Designing a nanobody against a Lokiarchaeota response regulatory protein

The target is a response regulatory domain-containing protein from a Candidatus Lokiarchaeota archaeon.

Target sequence: MVSIFIVEDDLSLQKLYEMMISTFGFKVVGKANNGKEAIEMYNALNNKPNVILMDHRMPVQNGLDTALILLKLKKPPKIIFTSADISIRSRALAIGGLTFLEKPFTVRALHNEIIKALAKS

Starting nanobody, numbered straight along the chain: QVQLQESGGGLVQAGGSLKLSCTASGLTFSDYIMGWFRQIARKKREFVASIFSSGGGTNYLDSVKGRFIISRDDAKNTLYLQMNSLKPEDTAVYYCAALDLDTTSLSEENFDYWGQGTQVTVSS

A model of the two together, with the target as the first chain:
């Protein structure tokens, strides 16, 4: 079962993402509202998620800073960034983010990027 | 113009079963996530079930999981909800809804198209 971890501070968006991802046939294994919570929850998971959907602008700790910590792990997760702030795209990819989805993105684009992330070894 | 029409609602005794249908016109079903929502009197409309494609991924409200089965027939542009082991708390107006896979309105929480609703009443 493909597992997704959602990191998004907007609870309405988080709920929508969970509904869509579950409807794609994937499992949402965690939901975090900021980067600090995301790191704590990720470390606590016995089975690490296949993909993290990572928003950038969040309180407490933003997506880039959070991803820097997670991507330095011995077995780093695959991270799909989401943001309305296109200016961070080059940095997100340079630090090892798998891809970047500019908000607003389509349901089809989200599904396609998850499928592509899973195809990569 | 997209139109969604629900049918199959009615009065049923607790423990009984009912099958809802939703026919669609003006859309190609394969371009949409289809879903069922319900509105219990004096409450906000709540998600019940959704389906990505025929035989594909599905999602259910926890309280209906194992009792309700969503399905779709893309050739007939028809969405179904098989409701089993019905309880009085399932009493609601049930709405068919469609979310365009190519919409960019993801931040709005709403499906793009909605039916008029069909009443399901479960008596004790």

Every structure and every change in binding described here is computed, and none has been measured.

What does L99I+L106S+E109S do to the starting nanobody? In its CDR3 loop, Leu99 rests on the target's Val107, Leu106 lies against Leu16, Met20 and Phe105, and Glu109 has no steady partner. The mutant is far inferior by the score and has no reliable pose. Serine probably cannot cover the hydrophobic patch under Leu106, though the mutations are not tested separately.

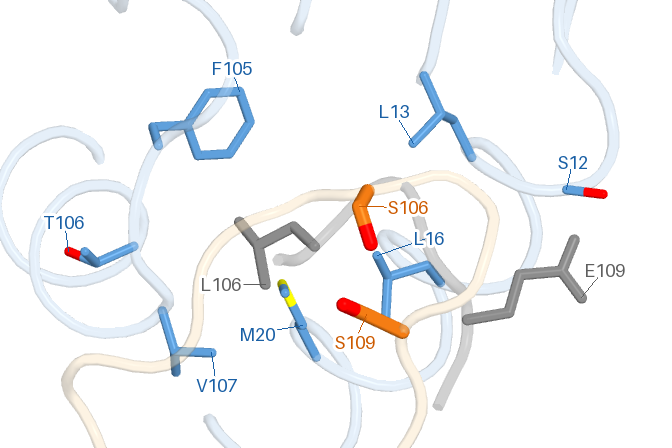
L106S and E109S near the target's Leu16, Met20 and Phe105, with old side chains gray, new ones orange and target residues blue. Only one of the repeated predictions is pictured each time, with dashes for its possible hydrogen bonds; the text follows the consensus of the predictions, so the two can differ.

How about I33S+T104Y+S107R? The binder's Ile33, in CDR1, meets the target's Thr23, while in CDR3 Thr104 meets Pro104 and Ser107 grazes Leu16. The result is a large predicted loss, and the model cannot place the nanobody with confidence. Lost packing at 33 or added bulk in CDR3 could be responsible.

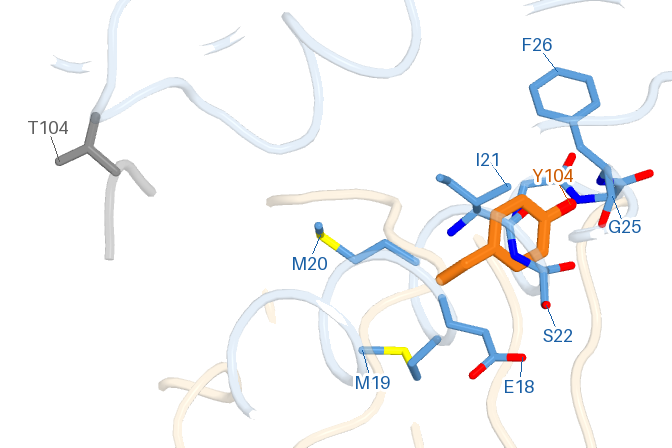
T104Y laid onto the earlier pose, with the target's Met19, Met20 and Phe24 among the residues drawn.

What if L99Q comes alone, putting a polar amide where the binder's leucine touches the target's Val107? This mutant is far more likely to bind, by the model, and becomes the working design. Gln99 has no steady contact, but the pose shifts. The binder's Thr103 gains a backbone hydrogen bond with Val107, and Thr104 reaches the target's Phe105 and Thr106. Meanwhile the binder's Ser50 lets go of Thr23, and its Phe111 of Met19. The benefit seems to lie in how CDR3 settles, rather than in glutamine gripping anything.

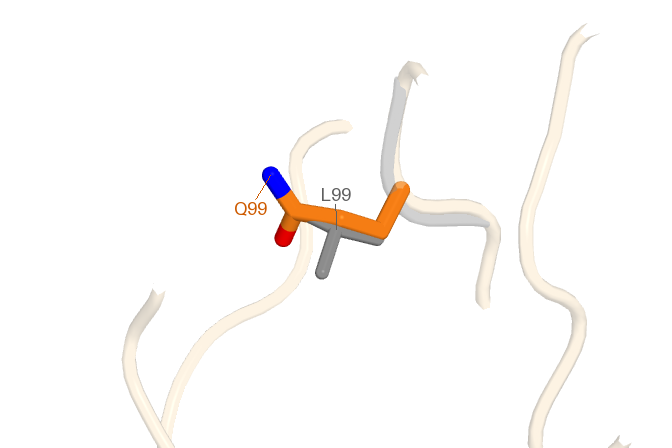
L99Q, with the old binder laid onto the new pose and no target residue near enough to draw.

Where does F52I+G57R lead? Both sites are in CDR2, where Phe52 sits against the target's Thr23, Phe24 and His111, and Gly57 skims residues 23 to 25. By the score the mutant is much inferior, and no convincing complex forms. Isoleucine may miss the ring's broad contact, or arginine may crowd a place that suits glycine.

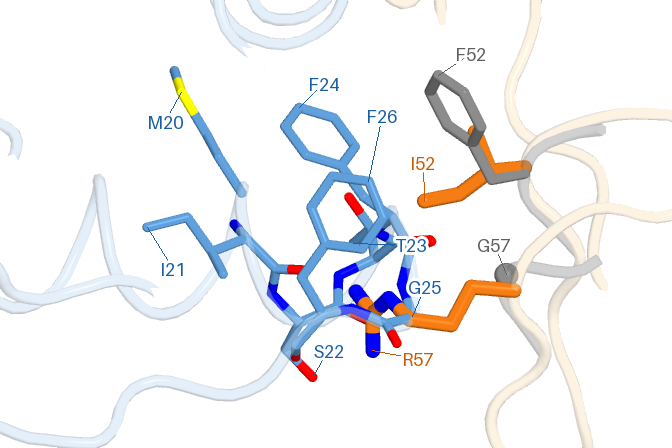
F52I and G57R laid onto the earlier pose, beside the target's Thr23, Phe24 and Gly25.

And S30A+T103L? The binder's Ser30, in CDR1, has no lasting contact, while Thr103 shares a backbone hydrogen bond with the target's Val107. A large predicted loss follows, with the pose left uncertain. Leucine could make the same backbone bond, so the contacts offer no direct explanation, although a different side chain might reshape the loop.

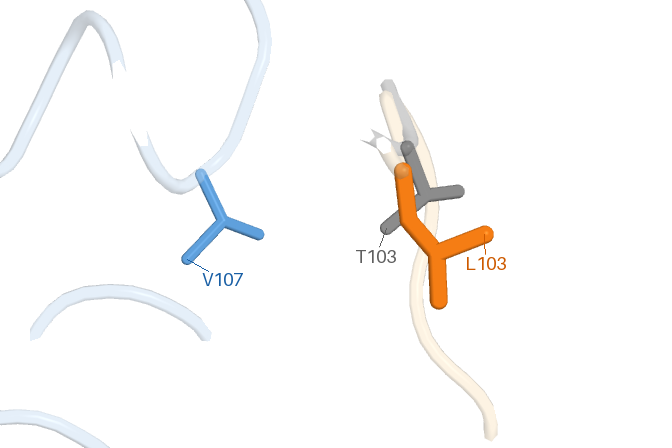
T103L beside the target's Val107.

What should we expect from D31N+F52L? The binder's Asp31 forms a salt bridge with the target's Arg108, and Phe52 still lies on Thr23, Phe24 and His111. The mutant is much less likely to bind, by the model, and finds no dependable position. Both replacements of Phe52 have now accompanied a loss, suggesting that the aromatic ring matters, but here a charge disappears too.

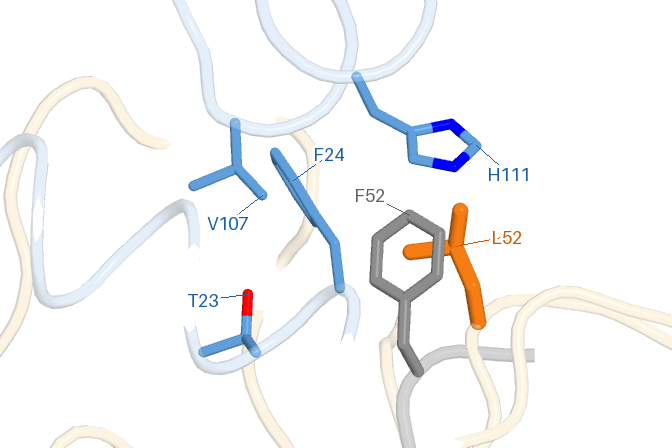
F52L among the target's Thr23, Phe24, Val107 and His111.

Now take D31W+D102A+T104M: which way does it go? The binder's Asp31 and Asp102 both pair with the target's Arg108, and Thr104 lies along Pro104, Phe105 and Thr106. The predicted loss is large, with no trustworthy pose. Removing both acidic partners of the arginine is a plausible cause, though tryptophan and methionine also add bulk.

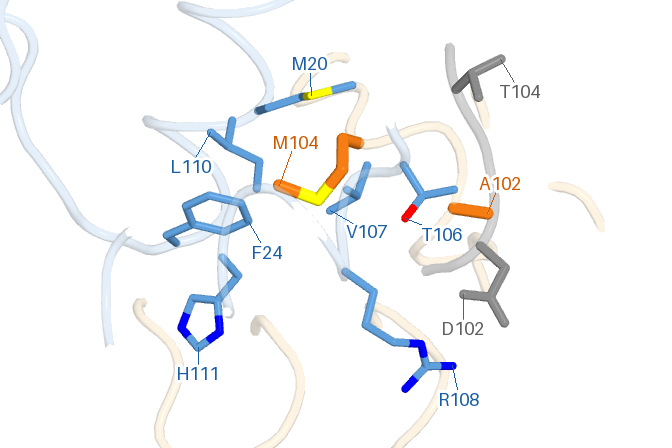
T104M and D102A laid onto the earlier pose, with the target's Thr106, Val107 and Arg108.

What happens when neighbors trade side chains in S105L+L106S? The binder's Ser105 only brushes the target's Leu16, while Leu106 now lies on Met19, Met20 and Val107. This is a predicted gain, and the mutant becomes the working design. In a shifted pose, Leu105 nestles against the target's Leu16, Tyr17, Phe105 and Val107 and makes a backbone hydrogen bond with Phe105, leaving Ser106 at the margin. The binder's Phe47 meets Met19, Ser50 bonds to Thr23 again and Gln99 reaches Val107, though Thr104 leaves Thr106. A leucine seems to fit this hydrophobic patch better from position 105.

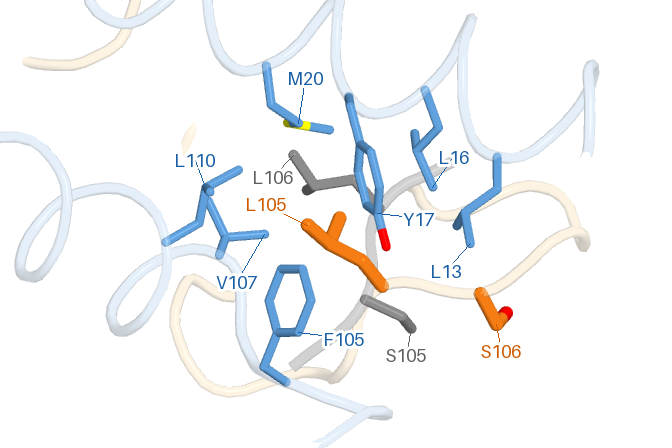
S105L and L106S, with the old binder laid onto the new pose, by the target's Leu16, Tyr17, Met20 and Phe105.

How does I33Y+T58S fare? The binder's Ile33 rests on the target's Thr23, and Thr58 in CDR2 lightly touches Ser22 and Thr23. The mutant is far inferior by the score. Yet Tyr33 reaches Met20 and Val107, Ser58 makes a backbone hydrogen bond with Thr23, and the binder's Glu109 meets Met19. Against that, Phe47 loses Met19 and Gln99 loses Val107. The tyrosine may displace its neighbors, but the contacts do not explain so large a drop.

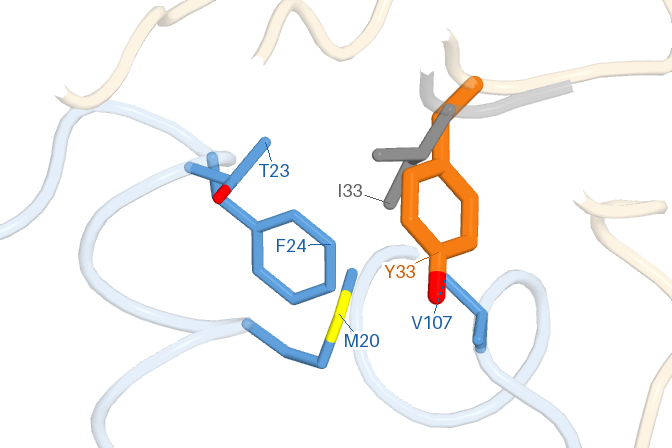
I33Y with the target's Met20, Thr23, Phe24 and Val107.

What does L105S do by itself, replacing the binder's leucine that meets the target's Leu16, Tyr17, Phe105 and Val107? It brings a large predicted loss, and the model no longer settles on a pose. With serine at both 105 and 106, the loop presumably has nothing to fill the patch. This single mutation ties the effect to the leucine.

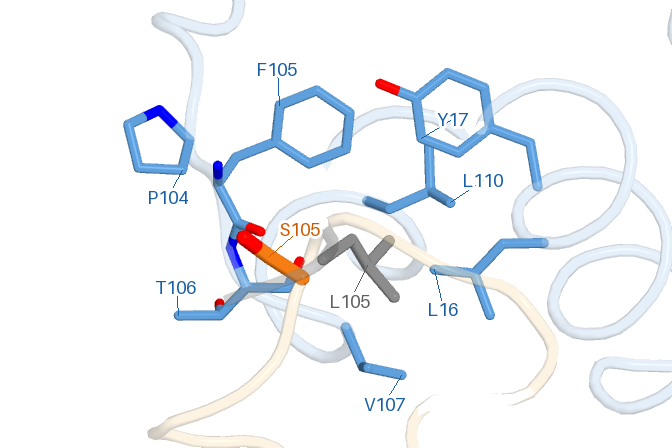
L105S laid onto the earlier pose, facing the target's Leu16, Tyr17, Phe105 and Val107.

What of a mutation in each binding loop, I33M+N59Y+Q99I? The binder's Ile33 touches the target's Thr23, Asn59 touches Ser22, and Gln99 touches Val107. The mutant is superior by the score and takes over as the working design. Met33 spans Met20, Thr23 and Phe24, Tyr59 covers Met19, Ser22 and Thr23, and Ile99 stays on Val107. Wider nonpolar contact may account for the gain, which comes even though the binder's Asp31 loses its salt bridge to Arg108. Evidently position 99 need not be polar.

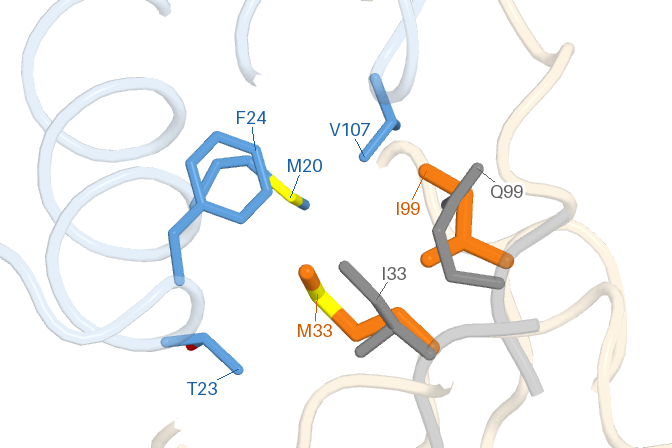
I33M and Q99I near the target's Met20, Thr23, Phe24 and Val107.

Does side-chain length matter in D102E, where the binder's aspartate pairs with the target's Arg108? By the score the two are about level, and the working design keeps Asp102. Glutamate makes the same salt bridge, probably because the flexible arginine can accommodate either reach.

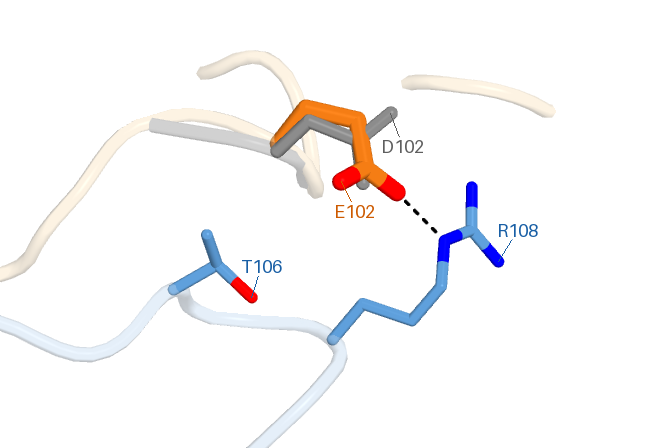
D102E beside the target's Thr106 and Arg108.

What comes of M33I+Y59N+D100S+T104E? The binder's Met33 covers the target's Met20, Thr23 and Phe24, and Tyr59 covers Met19, Ser22 and Thr23. Asp100 grazes Val107, and Thr104 lies on Pro104 and Phe105. The mutant is more likely to bind, by the model, and is carried forward. The restored Ile33 and Asn59 touch less, keeping Thr23 and, for Asn59, Ser22. Ser100 and Glu104 have their predecessors' partners, and the binder's Phe111 gains Met20. Moving a negative charge along CDR3 may help, but the contacts leave the cause open.

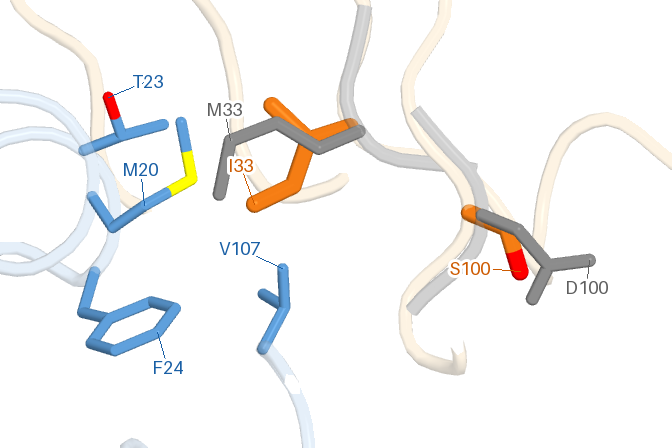
M33I and D100S with the target's Met20, Thr23, Phe24 and Val107.

How does the model respond to D31N+S100D+L105T+S107G? The binder's Asp31 now has no steady partner, Ser100 skims the target's Val107, and Ser107 skims Asp10, Ser12 and Leu13. Leu105 sits among Leu16, Tyr17, Met20, Phe105 and Val107. There is a large predicted loss, and the pose becomes unreliable. The short, polar threonine at 105 is the likeliest cause, although it does not come alone.

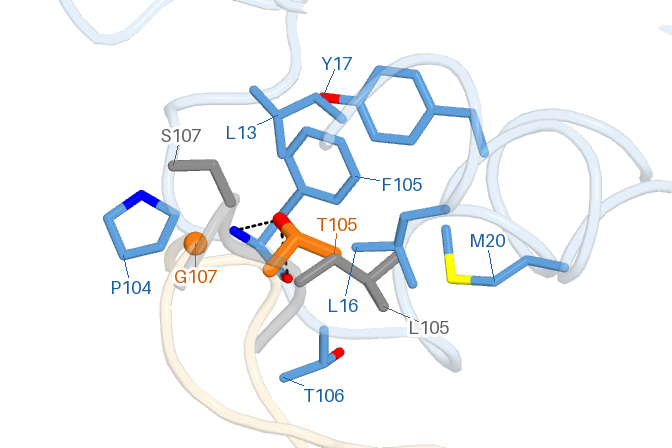
L105T and S107G near the target's Leu13, Leu16, Tyr17, Met20 and Phe105.

What about L105S in the present working design, whose leucine touches the target's Met20 as well as Leu16, Tyr17, Phe105 and Val107? The mutant is far less likely to bind, by the model, and again lacks a credible pose. The intervening changes apparently cannot make up for leaving this patch empty.

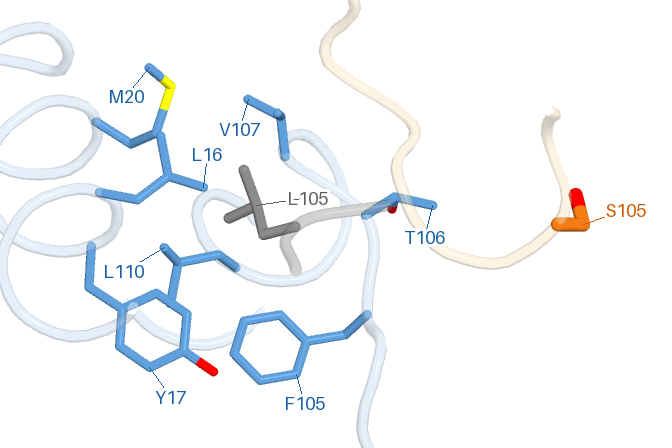
L105S laid onto the earlier pose, by the target's Leu16, Tyr17, Met20 and Phe105.

And N110D+F111L, toward the end of CDR3? The binder's Asn110 brushes the target's Leu16, and Phe111 lies on Met19 and Met20. This mutant is inferior by the score. Both new residues keep those partners, but elsewhere the binder's Ile33 loses Thr23, Phe47 slides from Met19 to Ser22 and Thr23, and Ser50 switches its hydrogen bond to the backbone of Thr23. The smaller leucine may support this helix less well, or the added charge may be unwelcome.

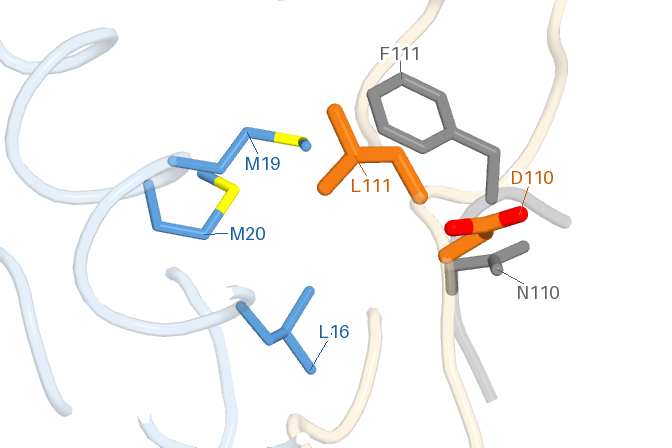
F111L and N110D with the target's Leu16, Met19 and Met20.

Where does E104T+S106I+S107G+E109K leave us? The binder's Glu104 lies on the target's Pro104 and Phe105, while Ser106, Ser107 and Glu109 only skim the stretch from Asp10 to Leu16. It is a predicted loss. Thr104 keeps Pro104 but not Phe105, Ile106 and Gly107 stay peripheral, Lys109 leans on Leu16, and the binder's Leu105 gains Leu110. Weaker packing at 104, lost negative charge or a looser loop could each contribute.

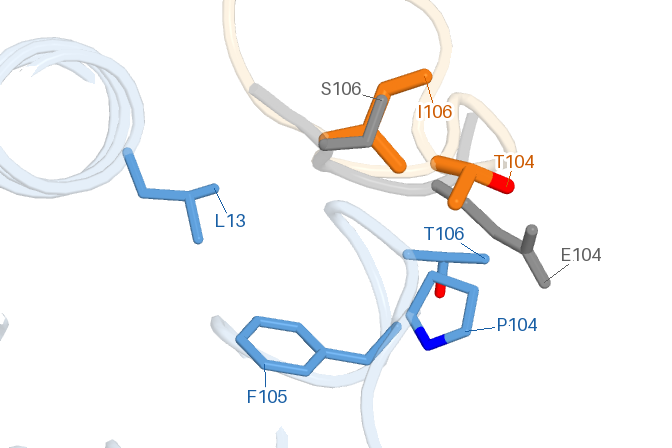
E104T and S106I beside the target's Leu13, Pro104, Phe105 and Thr106.

The best design overall is therefore the one reached with M33I+Y59N+D100S+T104E. It differs from the start by L99I+D100S+T104E+S105L+L106S, is far superior to it by the score, and has a confidently modelled interface.

Final sequence: QVQLQESGGGLVQAGGSLKLSCTASGLTFSDYIMGWFRQIARKKREFVASIFSSGGGTNYLDSVKGRFIISRDDAKNTLYLQMNSLKPEDTAVYYCAAISLDTELSSEENFDYWGQGTQVTVSS

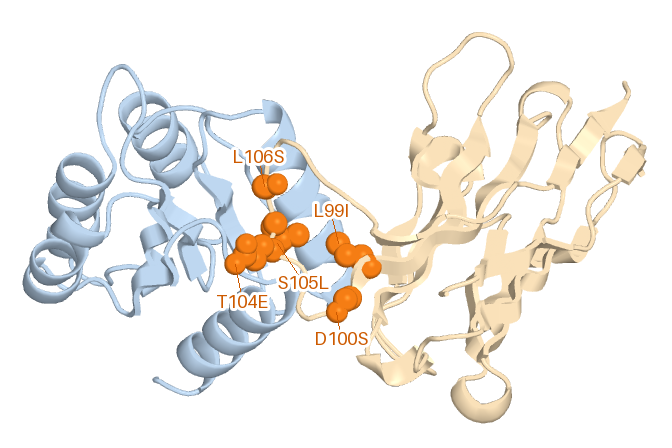
The final complex, with the target pale blue, the binder pale orange and side chains that differ from the start as orange spheres.

What, then, does this target want? Above all, the predictions favor a large hydrophobic side chain in the patch formed by its Leu16, Tyr17, Met20, Phe105 and Val107, best supplied here by the binder's Leu105. Around that anchor, the binder's Leu101, Thr103 and Leu105 make backbone hydrogen bonds to the target's Phe105, Val107 and Arg108. Position 102 suits either acid opposite Arg108, while the salt bridge from Asp31 appears dispensable. Ile99 on Val107 and Glu104 on Pro104 and Phe105 belong to the favored combination, without separate proof of their worth.

Along the target's helix from Met19 to Phe24, the predictions favor keeping the binder's aromatic residues: Phe37, Phe47 and Phe111 on the methionines, and Phe52 on Thr23, Phe24 and His111. Near Thr23 they also favor isoleucine or methionine at 33, with Ser50 supplying a hydrogen bond.

The clearest thing to avoid is a small polar residue at 105 when no leucine sits at 106. Replacing Phe52, stripping away both acids near Arg108, or putting serine or tyrosine at 33 also looks unfavorable, though each was tried only alongside other mutations. Extra contacts alone are no assurance of a predicted gain.